# Reshaping a nanobody against ribosome-binding factor A

The surface this nanobody covers on clostridial ribosome-binding factor A is a stretch of β-sheet and its adjoining loops, with helices alongside. An exposed methionine and phenylalanine offer nonpolar footing among serines, threonines and charged side chains.

Target sequence: MPNYRGGRINEEFKREISNIIQNEIKDPRLTAMISVTDVKVTKDLKYAKVYVSIFSTKEEEKKDNFTALKSASGFIRKILGQRINVRHNPEILFELDDSINYAMHIDELIQKVKDK

Starting nanobody: EVQLVESGGGLVQPGGSLTLSCAASGFTLSPYIMAWYRQAPGKKRELVAGISPNGKTDYMDSVKGRFTISRDNAKNSVYLQMNSLRAEDTAVYYCAAQPDYPSRGYLGHPYWGQGTLVTVSS

This is the structural model for those sequences.
Amino acid sequence: MPNYRGGRINEEFKREISNIIQNEIKDPRLTAMISVTDVKVTKDLKYAKVYVSIFSTKEEEKKDNFTALKSASGFIRKILGQRINVRHNPEILFELDDSINYAMHIDELIQKVKDK
Amino acid sequence: EVQLVESGGGLVQPGGSLTLSCAASGFTLSPYIMAWYRQAPGKKRELVAGISPNGKTDYMDSVKGRFTISRDNAKNSVYLQMNSLRAEDTAVYYCAAQPDYPSRGYLGHPYWGQGTLVTVSS
């Protein structure tokens, strides 16, 4: 039978981390809309790389929210250890997913080529 | 196929109103943060308004109080009510979905519709 454990653990972590960020963190610095776009748990379960997109019309708010989110990683890790049955509770590493801005940048480059 | 289709743009006088619509097909928009962006000629695309699955909203300062974002999950659609329009609101308006899944968050996913042009004549 194919081994799907790696994909299931990433999905399980993504679901739980999304719920914690959206519904359970009481940090007043978390004012923006935050979406978990991907989670990649290492095979040894030492790290969970958590990609987040932060929606705000204010760039300063986006930066503040990301800083606050990173400072909450220990709290999130603690809650995950209570909810997900794994042999080792991974350290949470947040990374900013800026894929919409990247897509906008690519579209701009394509437009410049067509205009020339 | 997965699509976002914007509509409702047009020519309007300053002080007028328009309602933009964004219809999703090929996927259910309900779990996504939905947003409107706009791009004026010669400018970068900017975030205008966003709405979370739970109904939380955010607006750029210059449109706050004039624009209202809403969603209707039963119709798989998102709307932008634009009131008290100004010349600086002239732009192509784009609807976007912020994916919860990695395969839908990059170039292989339709982040954008084709856009709908709003022109506010001075």

Numbering runs sequentially along each chain and follows no antibody scheme. At the start, binder I33, A35 and S52 cover the patch formed by target M33 and F55, while CDR2 meets the loop around target T57.

All structures and binding effects here are computed, not measured, and may be mistaken. Each trial modifies the best design so far, called the reference, and only changes that improve on it carry forward.

## Trial 1: D58E

Is predicted binding tighter or looser after D58E? Looser. In CDR2, D58 rests against target T57 and hydrogen-bonds to its backbone. Glutamate keeps the charge but adds a carbon, and the variant has no reliable pose, suggesting that length matters here.

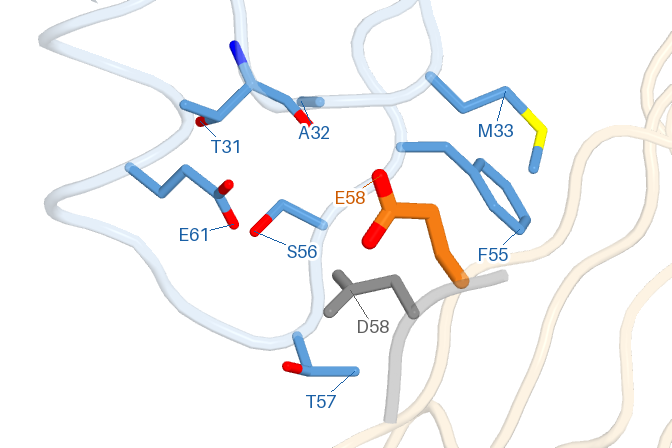
D58E near target F55, T57 and E61, with the old side chain gray, the new one orange and target residues blue. Dashes in these pictures mark polar contacts in a single prediction; the text counts only contacts that most of the models share.

## Trial 2: K56I and Q98W

Does the K56I and Q98W variant gain or lose affinity? It is predicted to lose affinity. Binder K56 hydrogen-bonds to the backbone of target T31, while Q98 in CDR3 bonds to target S53 and touches F55. With both replaced, no dependable pose emerges, and neither change can be blamed alone.

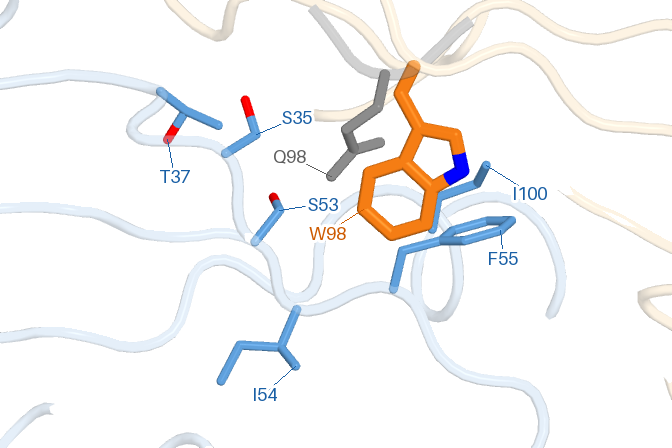
Q98W beside target S35, T37, S53 and F55.

## Trial 3: D100S

Does D100S weaken or strengthen binding? Neither; modelled binding is about steady. D100 in CDR3 only grazes target K14 and the strand from S35 to T37. Serine makes no lasting contact, but there seems little to lose.

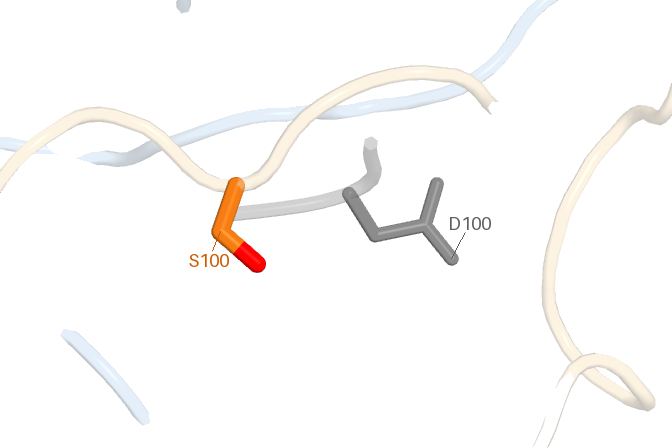
D100S, with the old binder laid onto the new pose and no target residue close enough to draw.

## Trial 4: Q98F

Relative to the reference, is the Q98F variant a tighter or looser binder? Looser, by prediction. Phenylalanine cannot make glutamine's hydrogen bond to target S53, though without a trustworthy pose the cause remains open.

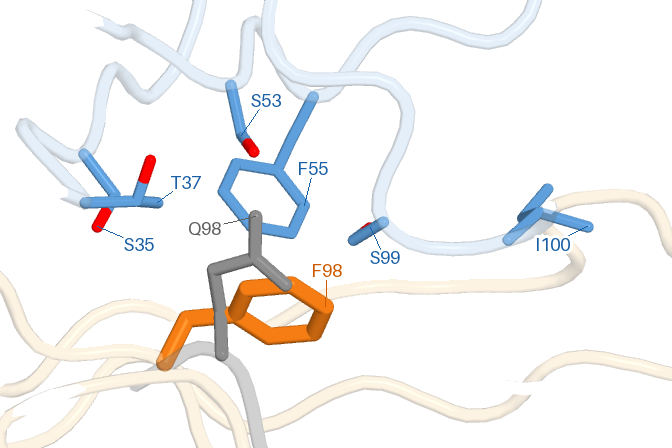
Q98F among target S35, T37, S53 and F55.

## Trial 5: Q98L and G105N

Does binding drop after Q98L and G105N? No, it is expected to stay about level. Binder L98 gives up the bond to target S53 but lies against F55 and I100, while binder N105, like the glycine, has no stable partner. Binder I33 and P99 gain contacts with target S35 and T37, respectively, so packing may offset the lost bond.

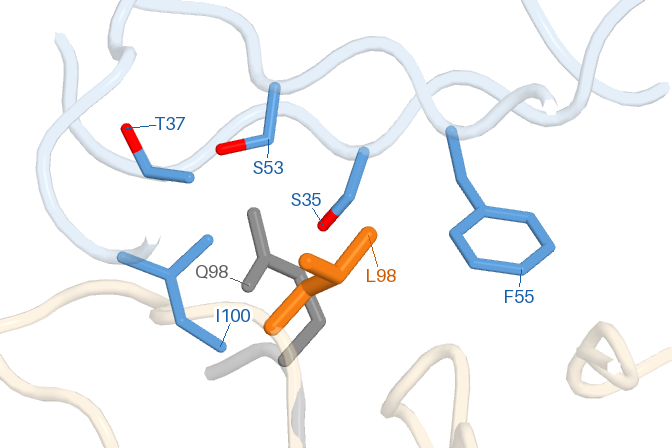
Q98L near target S53, F55 and I100.

## Trial 6: D100Y and L107G

Tighter or looser after D100Y and L107G? Predicted binding is tighter. Binder Y100 only brushes target Q22, I34 and S35, and G107 drops leucine's faint contact with target Y102.

The pose shifts, however. Binder D58 gains a salt bridge and Y59 a backbone hydrogen bond, both with target K58, while binder Y37 leaves target I100. The benefit may come from this repositioning, and both changes enter the reference.

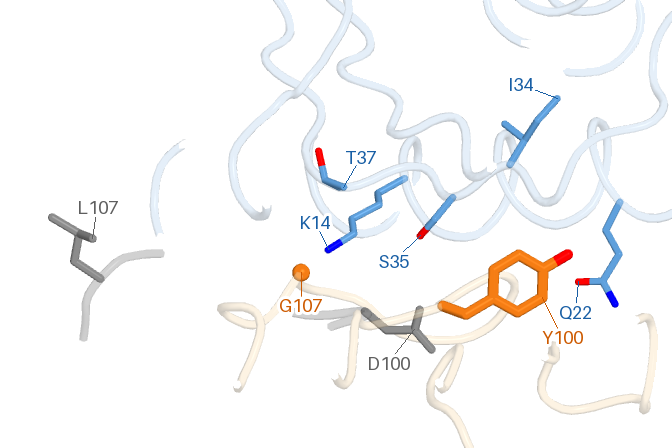
D100Y and L107G near target K14, Q22, I34 and S35, with the old binder laid onto the new pose.

## Trial 7: D58E

Does this new reference gain or lose affinity with D58E? It loses predicted affinity. Aspartate's hydrogen bonds to target T57 and salt bridge to K58 disappear, as does binder Y59's bond to that lysine. Glutamate remains near target E61, presumably keeping the repulsion without the attractions.

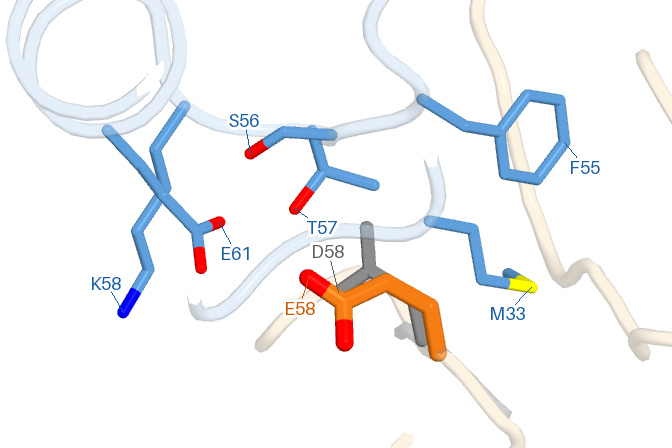
D58E beside target T57, K58 and E61.

## Trial 8: D58E and Y100R

Do D58E and Y100R together weaken or strengthen binding? They weaken it in the prediction. Binder R100 hydrogen-bonds to target Q22, but E58 again loses hold of target T57 and K58. The new bond apparently cannot cover the losses.

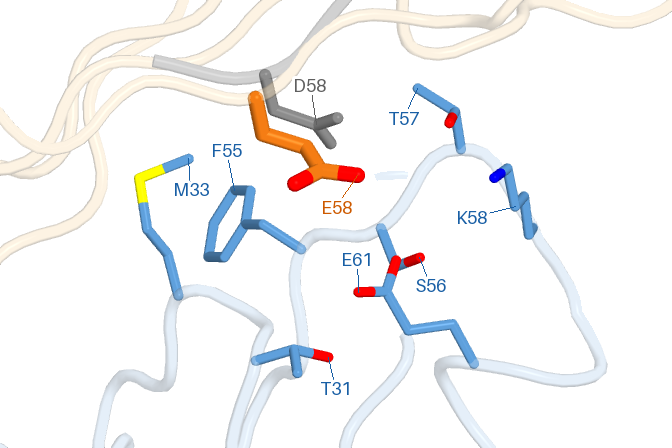
D58E with target S56, T57, K58 and E61.

## Trial 9: G105P and P110I

Is the G105P and P110I variant tighter or looser than the reference? Neither; computed affinity roughly matches. Binder position 105 has no lasting contact either way, and isoleucine at 110 leans on target I100 as proline does, trading one nonpolar contact for another.

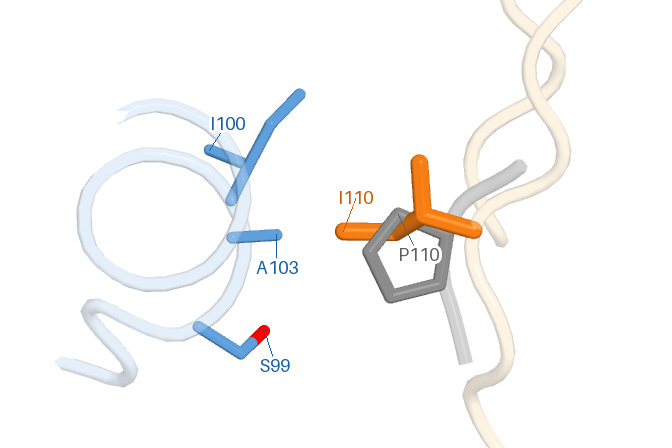
P110I near target S99, I100 and A103.

## Trial 10: Y106R

Does binding go down after Y106R? No, it is predicted to go up. This CDR3 tyrosine has no steady partner, and arginine only skims target K14, which explains little. Nearby, though, binder Y100 gains a backbone hydrogen bond to target Q22, and binder P102 settles against target K14. Arginine may help indirectly by seating the loop along the helix, and it joins the reference.

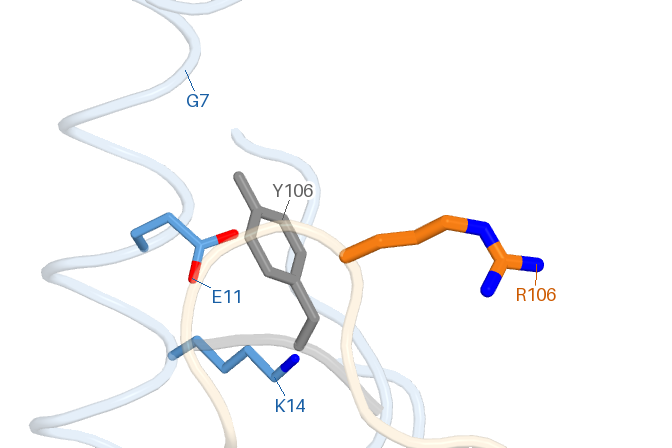
Y106R near target G7, E11 and K14.

## Trial 11: P99Q and Y100Q

Tighter or looser binding after P99Q and Y100Q? Looser, as modelled. Binder position 99 keeps its backbone bond to target S35, but Q100 makes only glancing contacts where tyrosine lies against target Q22 and M33. Binder Q98 also trades target S53 and I100 for F55. Either change could contribute.

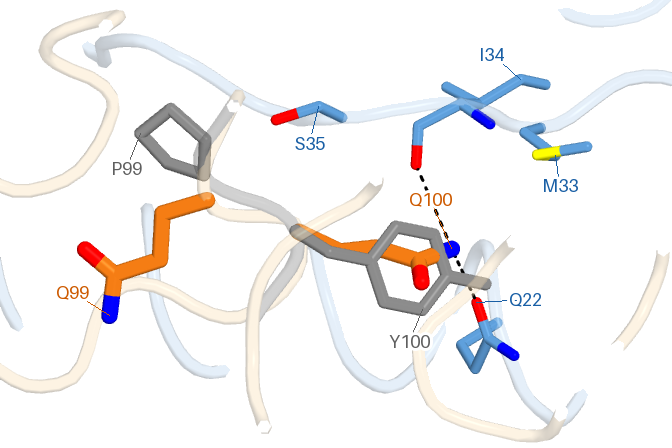
P99Q and Y100Q beside target Q22, M33, I34 and S35.

## Trial 12: D58E

With R106 in place, does D58E gain or lose affinity? It loses a great deal of predicted affinity. Glutamate still touches and hydrogen-bonds to target T57, but misses that residue's backbone and the salt bridge to target K58. Binder Y59 and Y100 lose backbone bonds too, suggesting that one extra carbon disturbs both loops.

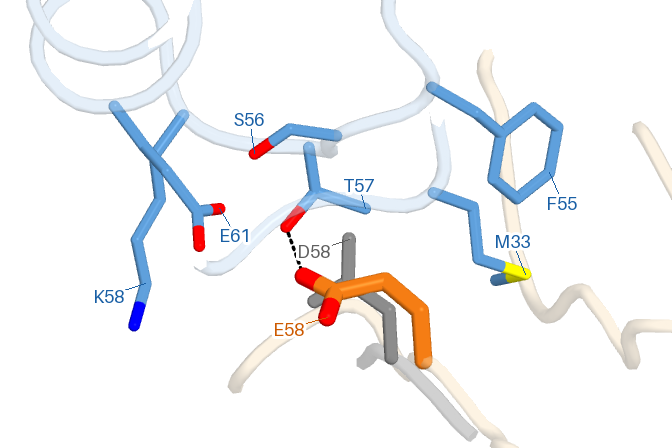
D58E next to target F55, T57, K58 and E61.

## Trial 13: Y100S and P102Y

Do Y100S and P102Y weaken or strengthen binding? They are predicted to weaken it. Serine loses tyrosine's hold on target Q22 and M33 and scarcely reaches S35. Binder Y102 loses proline's contacts with target K14 and S18, so both changes cost packing along the helix.

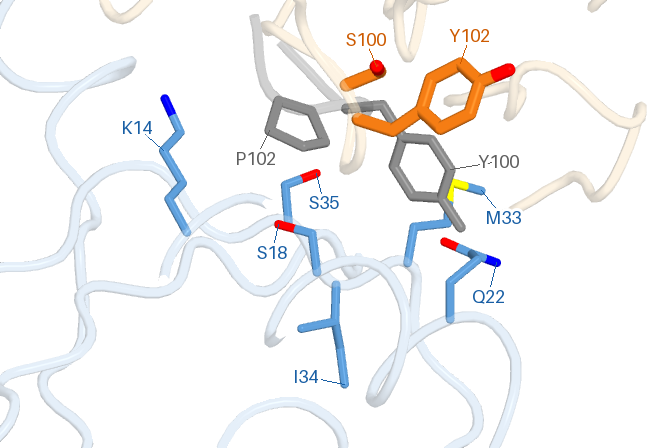
Y100S and P102Y near target K14, S18, Q22 and M33.

## Trial 14: Y100Q

Against the reference, does Y100Q alone make a tighter or looser binder? A looser one, by prediction. Glutamine hydrogen-bonds to target Q22 and the I34 backbone but leaves M33, and binder Q98 loses target S53 and I100. Polar bonds appear not to replace what the ring provides.

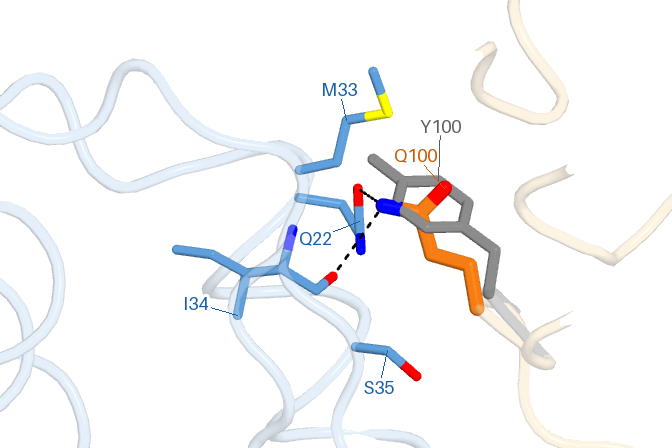
Y100Q among target Q22, M33, I34 and S35.

## Trial 15: G105H and R106W

Does binding fall after G105H and R106W? No, computed binding stays about level. Faint contacts with target E11 and K14 vanish, while binder W106 meets target T37 and binder Y100 adds target I34. These exchanges may cancel out, and the reference keeps G105 and R106.

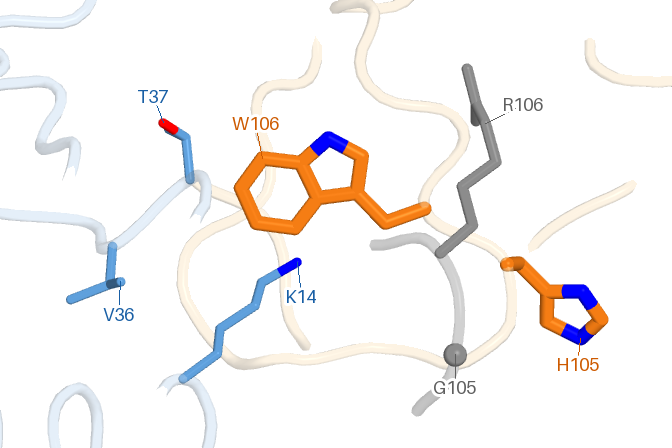
G105H and R106W near target K14, V36 and T37, with the old binder laid onto the new pose.

## Trial 16: G105P

Tighter or looser after G105P alone? Predicted binding is looser. Glycine's light touch on target E11 and K14 goes, along with binder Y100's backbone bond to target Q22. Proline is tolerated alongside P110I in trial 9, so its rigidity may matter only once the loop lies against the helix.

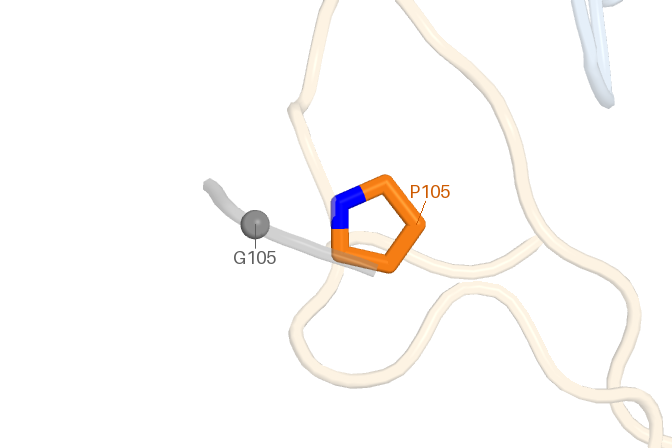
G105P, with the old binder laid onto the new pose and no target residue within drawing range.

## Trial 17: K56N and Y100F

Does the K56N and Y100F variant gain or lose affinity? It is expected to lose affinity. The shorter N56 drops lysine's bond to the target T31 backbone and hardly reaches M33. Binder F100 packs against target Q22, M33 and I34 but lacks the backbone bond to Q22. Either loss could matter.

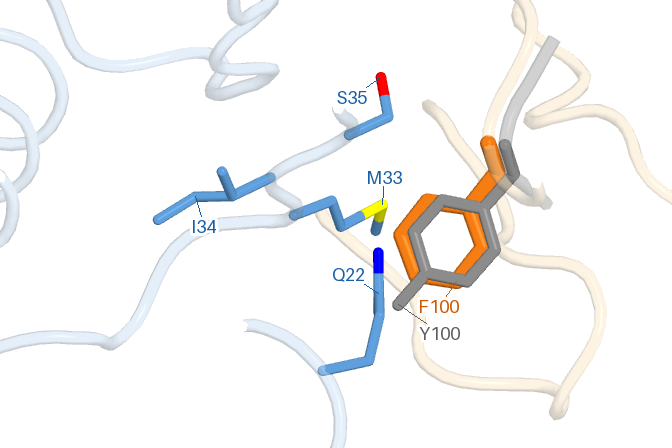
Y100F beside target Q22, M33 and I34.

## Trial 18: Q98Y

Does Q98Y weaken or strengthen binding? It strengthens modelled binding. Where glutamine bonds to target S53 and touches I100, tyrosine spreads across target S35, T37, S53 and F55, its flat ring plausibly suiting the sheet.

The pose shifts, adding hydrogen bonds from binder Y100 to target Q22 and from the binder G108 backbone to target K14. These gains seem to outweigh binder D58 leaving target T57 and binder R104 approaching the similarly charged target R15. Y98 carries forward.

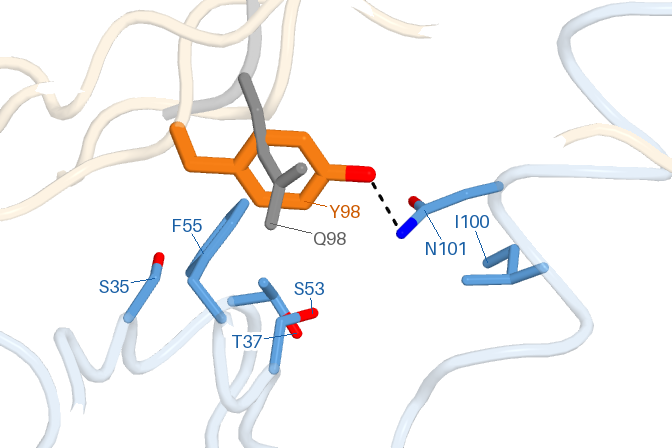
Q98Y among target S35, T37, S53 and F55.

## Trial 19: Y98F and Y100S

Relative to the reference, is the Y98F and Y100S variant tighter or looser? Far looser, by prediction. Binder F98 keeps target S53 and F55 but loses S35 and T37, while S100 retains only a trace of contact with target Q22. The hydroxyl at 98 may matter, but this pair cannot isolate it.

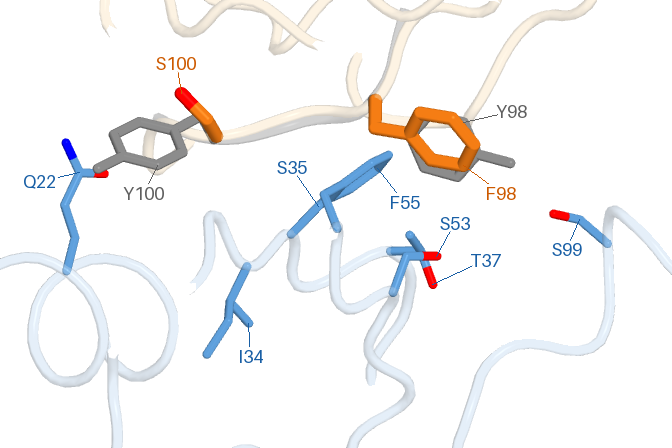
Y98F and Y100S near target Q22, S35, T37, S53 and F55.

## The design with Q98Y, D100Y, Y106R and L107G

The best design comes from trial 18. Its interface is modelled with confidence, and its predicted binding is far better than the starting nanobody's.

Final sequence: EVQLVESGGGLVQPGGSLTLSCAASGFTLSPYIMAWYRQAPGKKRELVAGISPNGKTDYMDSVKGRFTISRDNAKNSVYLQMNSLRAEDTAVYYCAAYPYYPSRGRGGHPYWGQGTLVTVSS

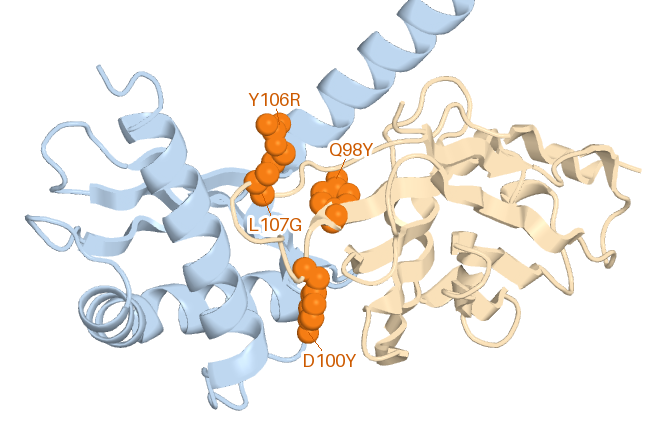
The whole final complex, with the target pale blue, the binder pale orange and side chains that differ from the start as orange spheres.

## What this target wants from a binder

The predictions favor nonpolar cover for target M33 and F55, supplied by binder I33, A35 and L47, with binder K56 reaching the target T31 backbone. In CDR3 they favor two tyrosines: Y98 across the sheet and Y100 against target Q22. Binder P102 rests on the helix, and the backbones of P99 and G108 bond to target S35 and K14. Arginine at binder position 106 seems to help indirectly, though tryptophan paired with H105 does about as well.

They disfavor glutamine at binder position 100, and proline at 105 once the loop meets the helix. An aromatic ring at 98 is no guarantee, since phenylalanine fares worse in the starting design. At binder position 58 they favor the short aspartate: glutamate lowers predicted affinity wherever it is tried, although it is untested in the final pose.